The target was ammonia monooxygenase from Alphaproteobacteria, possibly a single domain of it.

Target sequence: MAKAKIIDGHVFIHCPGCKRRHALNIDPANGRPAWGFNGNLDRPTFEPSLLERSGHYVSGQPQPPDCWLCNRAAAEDKKNYVCGVCHSFIRDGNIEFLGDSTHELAGKKVPLPDLESAD

Starting nanobody (VHH), numbered sequentially: QVQLQESGGGLVQAGGSLRLSCAVSGIIFRYANFYWYRQAPGKQRELVAIITDYGGTDYADSAKGRFTISRDNTKNTVYLQMDNLKPEDTAVYYCNAEYLGRDYWGQGTQVTVSS

In silico complex, binder last:
Amino acid sequence: MAKAKIIDGHVFIHCPGCKRRHALNIDPANGRPAWGFNGNLDRPTFEPSLLERSGHYVSGQPQPPDCWLCNRAAAEDKKNYVCGVCHSFIRDGNIEFLGDSTHELAGKKVPLPDLESAD
Amino acid sequence: QVQLQESGGGLVQAGGSLRLSCAVSGIIFRYANFYWYRQAPGKQRELVAIITDYGGTDYADSAKGRFTISRDNTKNTVYLQMDNLKPEDTAVYYCNAEYLGRDYWGQGTQVTVSS
């Protein structure tokens, strides 16, 4: 079963830490930085690391040093959600999470899950 | 062309309910994450609710327990069920799609809650 799928110049993987898919651009013609990808959907390797922010970030816009929404939201509103960080290396079909990740797999290395074939 | 079309806004009395819809086209819906934001006059836009591509959800404190985000992958539609509405919920509500590293926005739908 494949661990990655290519759609429109992006490689999708299922992240067991975030429990969602990440999309990695592999087409430099998209006008955005591209990951190096070994072309292997069963044992994907990407270079460099993947850093994804979740919750408060608007994808595709410049990221401030701090989460801009957290800086502007009332303190009571912030306690119901957390600015998430998912930081990892993906090598040979495994995902190794760095310690700055905000989910329970921070600092651990696990196999990438197989993707569902019905997409 | 990616399109997000919000609907379901309107005028409602405090304590009432509304269901917002966001119909989405031009992307592969199952691979997108969706967000509801709102912006009241003279205030900054604020995040209300999140739903991920596999159905995980989260909510702002002001919405928790009263609002429910959901998605129907067969209808390419995102919903925000808003119950026990208060006048402070009055705002323009925006649907946002995150897809392939890009953000797409709807035009917004007005929700007005009268006392």
């Amino acid at each position: 079963m494949a661990k990655a799928k290519i759609i429109d110049g992006h490689v999708f993987i299922h992240c067991p830490g975030c429990k969602r898919r990440h999309a990695l651009n592999i087409d430099p013609a998209n006008g955005r930085p591209a990951w190096g990808f070994n072309g292997n959907l069963d044992r994907p390797t990407f270079e460099p690391s993947l850093l994804e922010r979740s919750g408060h970030y608007v994808s595709g816009q410049p990221q401030p040093p701090d989460c801009w929404l957290c800086n502007r939201a009332a303190a009571e509103d912030k306690k119901n959600y957390v600015c998430g960080v998912c930081h990892s290396f993906i090598r040979d079909g495994n995902i190794e999470f760095l310690g700055d990740s905000t989910h329970e797999l921070a600092g651990k290395k696990v196999p990438l899950p197989d993707l569902e074939s019905a997409d | 062309q990616v399109q997000l079309q919000e609907s379901g806004g309107g005028l409602v009395q405090a304590g009432g309910s509304l269901r917002l819809s966001c119909a989405v086209s031009g992307i592969i819906f199952r691979y997108a994450n969706f967000y509801w934001y709102r912006q009241a006059p003279g205030k900054q836009r604020e995040l209300v609710a999140i739903i991920t591509d596999y159905g995980g959800t989260d909510y702002a404190d002001s919405a928790k327990g009263r609002f429910t985000i959901s998605r129907d992958n067969t209808k390419n539609t995102v919903y925000l069920q808003m119950d026990n509405l208060k006048p402070e919920d009055t705002a323009v509500y925006y649907c946002n799609a995150e897809y392939l590293g890009r953000d797409y926005w709807g035009q917004g739908t007005q929700v007005t809650v009268s006392s």

Every structure and binding outcome below was computed, and none was measured.

## Mutant 1

The first mutant combined p.Asp58Phe in CDR2 with p.Leu100Arg in CDR3. Neither original residue had assignable contacts, because the starting nanobody could not be placed reliably on the target. With both substitutions, the binder was predicted to bind less strongly. Its placement remained uncertain, and the effects of removing an acid and adding a base could not be separated.

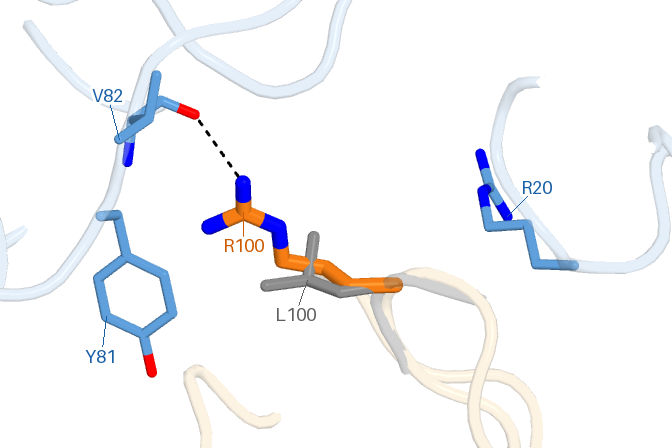
p.Leu100Arg near target Arg20, Tyr81 and Val82, with the old binder overlaid on the new pose (old side chain gray, new orange, target residues blue). The close-ups each come from a single predicted structure, whose polar contacts are dashed; the text follows the consensus of the predictions, so the two can differ.

## Mutant 2

In CDR3, p.Tyr99Phe removed the hydroxyl from a ring whose partners were unknown. The computed call was worse. No dependable binding mode emerged, so the loss of a particular hydrogen bond could not be established.

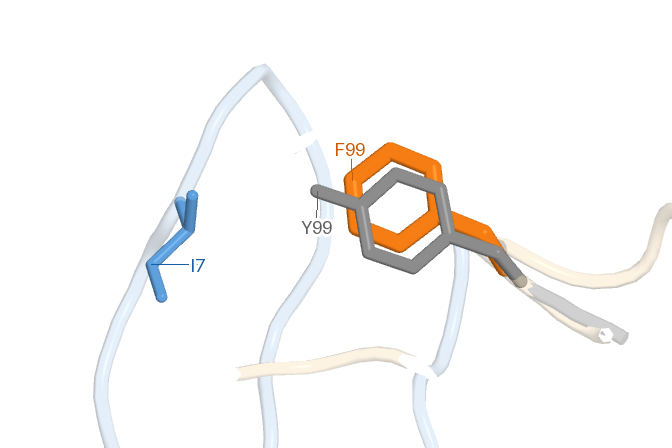
p.Tyr99Phe beside target Ile7.

## Mutant 3

The pair p.Tyr31Ile + p.Gly101Thr put β-branched side chains into CDR1 and CDR3, at positions without defined contacts. The mutant's predicted grip was looser than before. Its orientation was unresolved, and either the missing aromatic ring or the reduced loop flexibility could have been responsible.

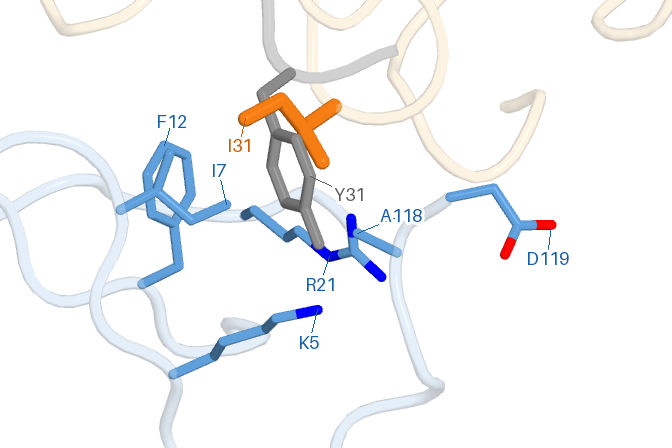
p.Tyr31Ile among target Lys5, Ile7, Phe12, Arg21, Ala118 and Asp119.

## Mutant 4

In CDR2, p.Asp53Trp exchanged a small acid, as yet without known partners, for a bulky aromatic residue. The model expected binding to fall. The complex stayed too ill-defined to distinguish an effect of charge from one of size.

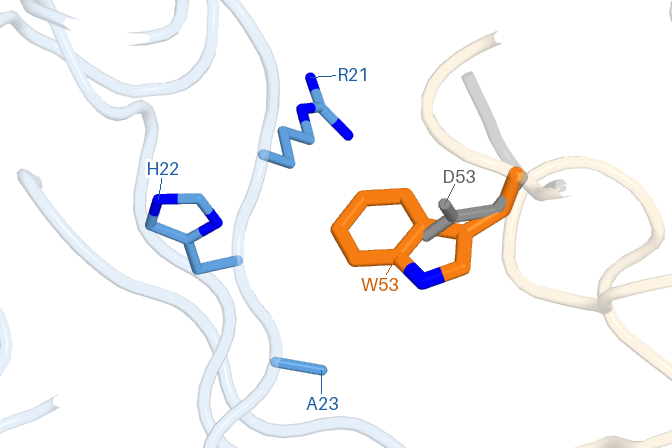
p.Asp53Trp near target Arg21, His22 and Ala23, with the old binder overlaid on the new pose.

## Mutant 5

The substitution p.Tyr31His gave this CDR1 position, whose contacts were still undefined, a smaller and more polar ring. The change decreased the predicted affinity. No trustworthy interface appeared, but the result suggested that aromatic character alone could not replace tyrosine.

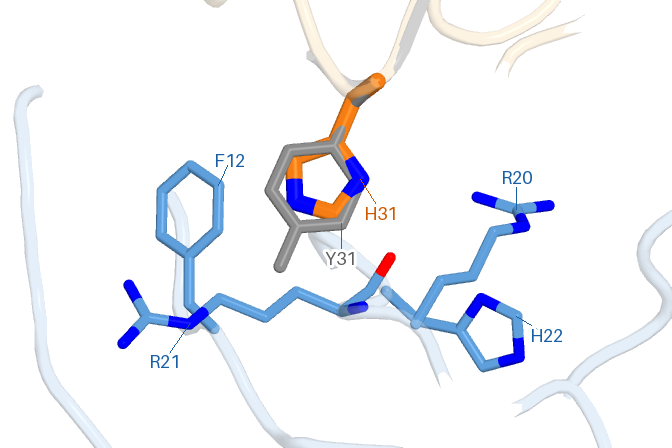
p.Tyr31His near target Phe12, Arg20, Arg21 and His22, with the old binder overlaid on the new pose.

## Mutant 6

With p.Tyr31Leu, the same unplaced tyrosine became an aliphatic residue. The mutant looked like a worse binder than the working design in the prediction. It also lacked a settled orientation, although hydrophobicity alone appeared insufficient here. The starting sequence remained the working design.

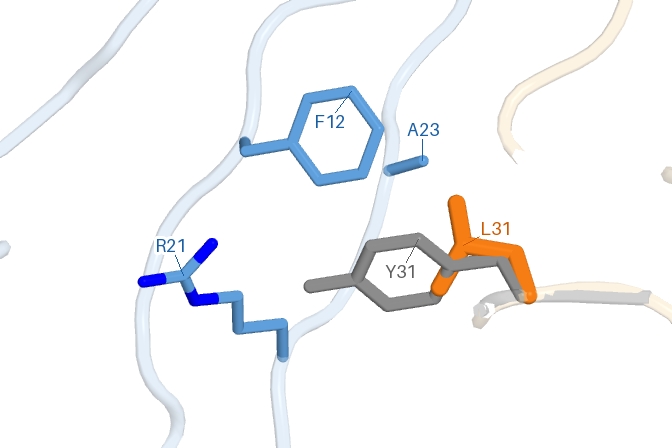
p.Tyr31Leu near target Phe12, Arg21 and Ala23, with the old binder overlaid on the new pose.

## Mutant 7

In CDR2, p.Tyr59His replaced another tyrosine with no established partners. So edited, the binder was predicted to bind about as strongly as before. There was still no reliable interface to interpret, and the substitution was not retained.

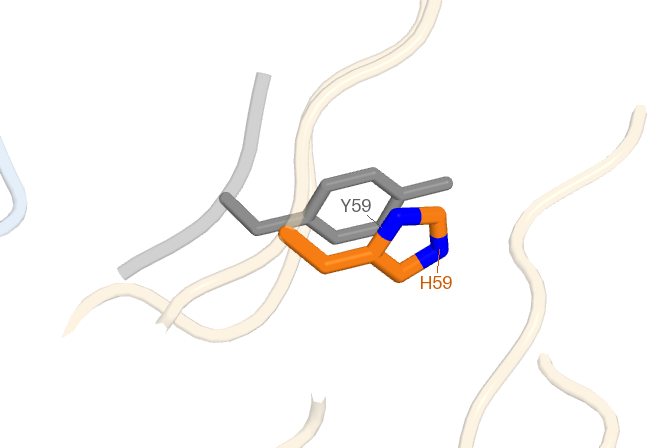
p.Tyr59His, with no target residue close enough to be drawn.

## Mutant 8

The substitution p.Leu100Ala trimmed a CDR3 side chain of undetermined contacts to a methyl group. The computed call was better. The nanobody now adopted a credible pose, in which Ala100 rested against target His10 and hydrogen-bonded to it through its own backbone. A small side chain probably let the loop approach this target strand closely enough for the bond to form. This mutant became the working design.

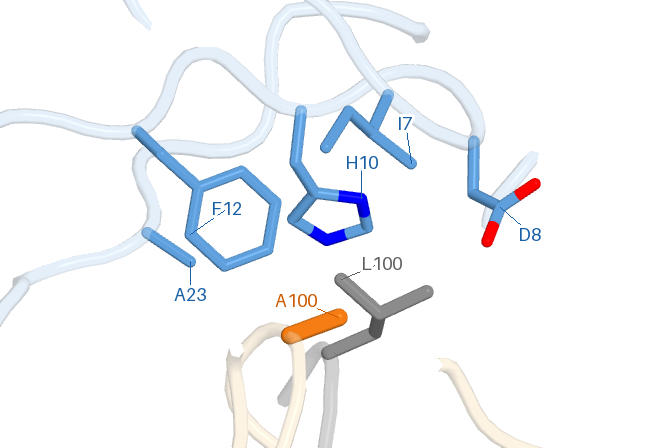
p.Leu100Ala among target Ile7, Asp8, His10, Phe12 and Ala23.

## Mutant 9

In CDR2, p.Thr52Asn replaced a threonine that lay against target Arg20. The predicted grip was tighter than before. Asn52 kept that contact while the binder shifted on the target. Binder Ala100 additionally reached target Phe12, and binder Arg102 formed a hydrogen bond to target Asn30, although binder Glu98 lost its salt bridge to target Arg20. The benefit may have come from this repositioning, since the local contact was unchanged. Asn52 was carried forward.

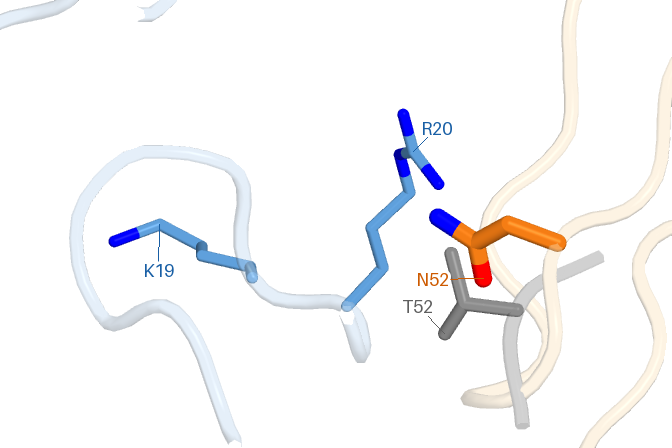
p.Thr52Asn beside target Lys19 and Arg20.

## Mutant 10

Next, p.Asn52Ser shortened the CDR2 residue resting on target Arg20. The model expected binding to fall sharply. The binder could no longer be placed with confidence. Serine, smaller than both threonine and asparagine, may have offered too little surface to support the contact with the arginine. Asn52 was kept.

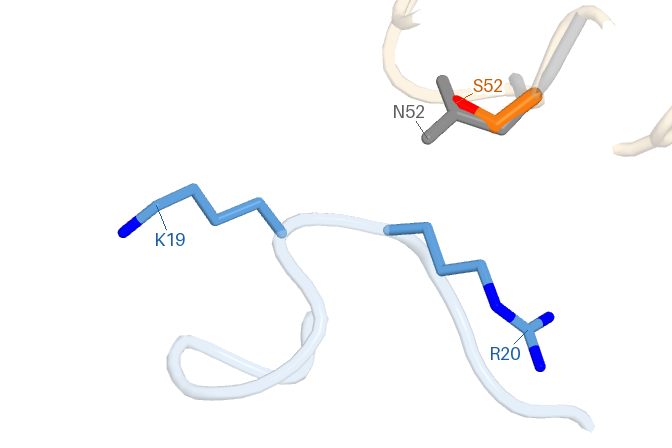
p.Asn52Ser near target Lys19 and Arg20, with the mutant overlaid on the earlier design's pose.

## Mutant 11

In CDR3, p.Gly101His added a side chain to a residue whose backbone hydrogen-bonded to target Arg32. The change did not appreciably alter the predicted affinity. In a shifted pose, His101 touched target Ala23 and Arg32 and hydrogen-bonded to the Ala23 backbone. These gains were possibly offset by the loss of the glycine's bond and of the contact between binder Ala100 and target Phe12. Gly101 was retained.

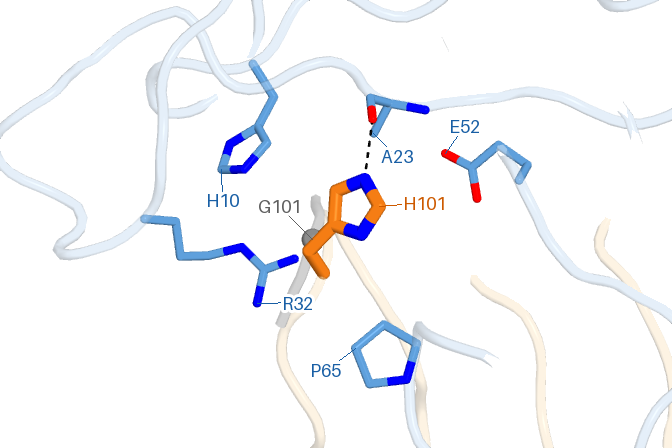
p.Gly101His among target His10, Ala23, Arg32, Glu52 and Pro65.

## Mutant 12

The CDR3 substitution p.Tyr99Lys replaced a tyrosine that now hydrogen-bonded to target Asp8. In the prediction, the mutant looked like a far worse binder than the working design. Although lysine could in principle pair with aspartate, the defined pose was lost. Taken with the earlier phenylalanine result, this suggested that both the ring and its hydroxyl were useful, and Tyr99 stayed.

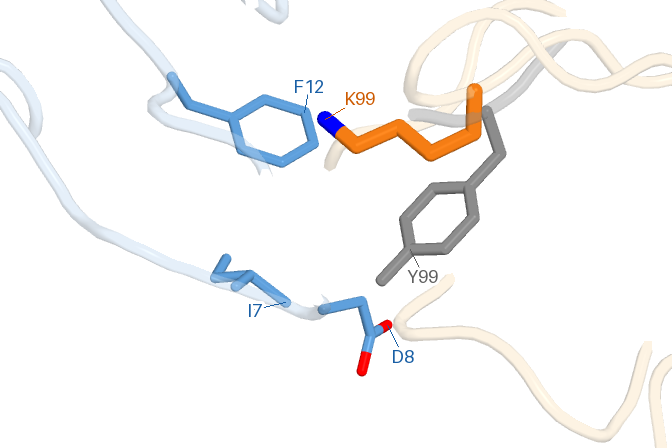
p.Tyr99Lys near target Ile7, Asp8 and Phe12, with the mutant overlaid on the earlier design's pose.

## Mutant 13

The pair p.Glu98Leu + p.Arg102Leu removed two charges from CDR3. Glu98 had contacted target Ser59, while Arg102 had hydrogen-bonded to target Asn30 but lay close to the similarly charged target Arg32. The doubly substituted binder was predicted to bind far less strongly and was set aside. No stable placement remained. Any relief of repulsion was apparently outweighed, perhaps because leucines suited these polar surroundings poorly, but neither substitution could be blamed individually.

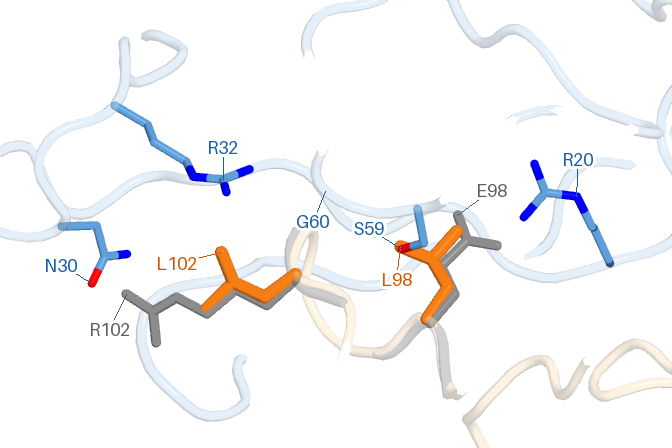
p.Glu98Leu + p.Arg102Leu near target Arg20, Asn30, Arg32, Ser59 and Gly60, with the mutant overlaid on the earlier design's pose.

## Mutant 14

Two CDR2 substitutions were combined in p.Tyr54Leu + p.Asp58Phe. Tyr54 had hydrogen-bonded to target His14 and lain against His14, Lys19, Arg20 and Arg21, whereas Asp58 had no consistent partner. The computed call was far better.

Leu54 nestled against target His14, Arg20 and Ala118, and Phe58 met target Tyr81. The compact leucine may have fitted its site more comfortably, and the phenylalanine supplied an aromatic contact where the acid had made none. Neither was tested alone, and Phe58 had also appeared in the unfavorable first mutant, so the credit belonged to the pair. Both entered the working design.

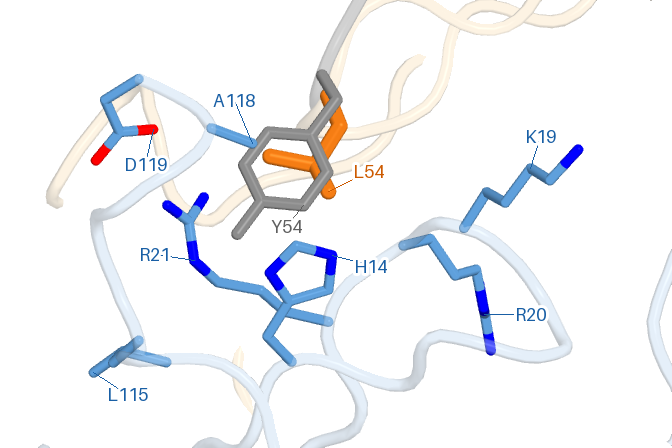
p.Tyr54Leu among target His14, Lys19, Arg20, Arg21, Leu115, Ala118 and Asp119.

## Mutant 15

In CDR3, p.Asp103Val replaced an aspartate that touched and hydrogen-bonded to target Ser59. The predicted grip was neither tighter nor looser than before. Val103 preserved the contact without the bond, which therefore seemed dispensable. Elsewhere, binder Tyr99 regained a hydrogen bond to target Asp8, and binder Ala100 lost contact with target Phe12. The substitution was not adopted.

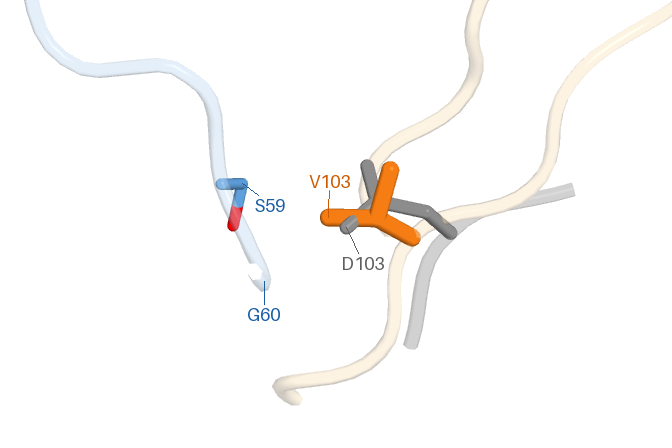
p.Asp103Val beside target Ser59 and Gly60.

## Mutant 16

In CDR1, p.Ile28Trp enlarged a residue that leaned on target Ile7. The model expected binding to hold. Trp28 reached target Lys5 as well as Ile7, binder Ile50 met target Leu69, and binder Tyr99 touched and hydrogen-bonded to target Asp8. Binder Ala100, however, parted from target Phe12. The position appeared to tolerate extra bulk without profiting from it, and Ile28 was kept.

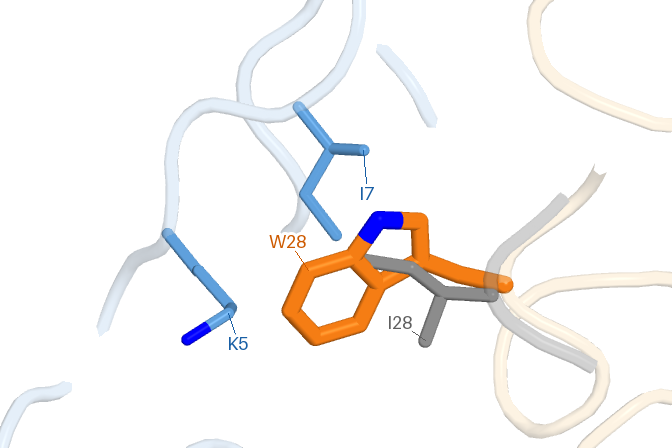
p.Ile28Trp beside target Lys5 and Ile7.

## Mutant 17

The pair p.Asp53Glu + p.Gly101Gln lengthened one residue each in CDR2 and CDR3. Asp53 had lain against target Arg20 and Arg21, forming a salt bridge with Arg21 and a hydrogen bond to its backbone. Gly101 had only grazed target His10 and Arg32. Together, the changes greatly decreased the predicted affinity and were discarded.

The binder's orientation again became uncertain. Histidine had been tolerated at position 101 in an earlier design and tryptophan disfavored at 53, so a need for aspartate's short reach was plausible, but the two substitutions were not separated.

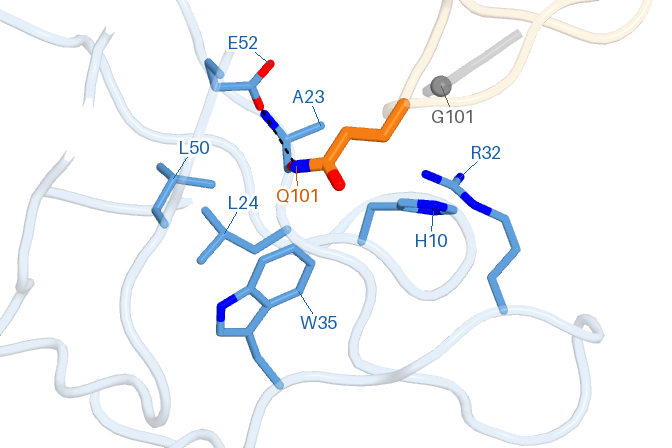
p.Gly101Gln among target His10, Ala23, Leu24, Arg32, Trp35, Leu50 and Glu52.

## Mutant 18

In CDR2, p.Leu54Phe restored a ring at the position contacting target His14, Arg20 and Ala118. By prediction, the mutant looked like a worse binder than the working design. Phe54 kept those neighbors and added target Lys19 and Arg21. Binder Arg102 gained a salt bridge to target Asp8, but binder Arg30 lost one to target Asp119. The ring, like the original tyrosine, may have been too bulky for the best arrangement of neighboring residues. Leu54 was retained.

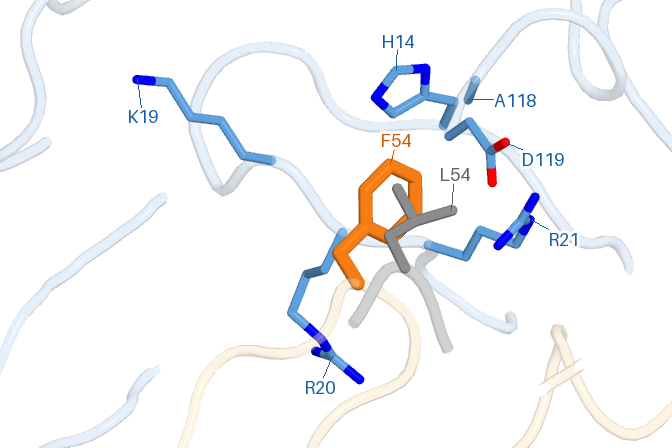
p.Leu54Phe among target His14, Lys19, Arg20, Arg21, Ala118 and Asp119.

## Final design

The best design overall was mutant 14, carrying p.Thr52Asn + p.Tyr54Leu + p.Asp58Phe + p.Leu100Ala. It was predicted to bind far better than the starting nanobody, although its interface was modelled with only moderate confidence.

Final sequence: QVQLQESGGGLVQAGGSLRLSCAVSGIIFRYANFYWYRQAPGKQRELVAIINDLGGTFYADSAKGRFTISRDNTKNTVYLQMDNLKPEDTAVYYCNAEYAGRDYWGQGTQVTVSS

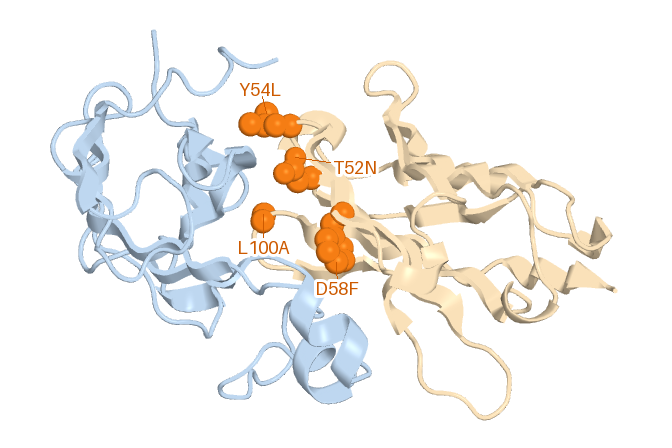
The final complex, with the target in pale blue, the binder in pale orange and side chains differing from the start as orange spheres.

The predictions favored a CDR2 fitted closely around target Arg20 and Arg21. This meant an amide at binder position 52, where asparagine also bonded to the target Lys19 backbone in the final model, and a short acid at 53 to pair with target Arg21. A compact hydrophobic residue at 54 was favored together with an aromatic residue at 58 facing target Tyr81.

In CDR1, binder Tyr31 lay against target Ile7, Phe12, Arg21 and Leu115 and hydrogen-bonded to Glu116, a dual role that may explain why its replacements fared poorly. Binder Arg30 formed salt bridges with target Glu116 and Asp119, despite lying near the positively charged Lys5 and Arg21. In CDR3, the predictions favored tyrosine at 99 and a small residue at 100 against target His10 and Phe12, while binder Glu98 engaged target Arg20 and Ser59. Framework residues Tyr37, Gln44 and Leu47 met target Val58, Arg72 and His56, respectively, but were never varied.

The predictions argued against serine at binder position 52, bulky rings at 53 or 54, replacing either Tyr31 or Tyr99, and making 98 and 102 hydrophobic together. Tryptophan at 28, histidine at 101 and valine at 103 were tolerated without benefit, and a larger contact area did not by itself bring stronger predicted binding.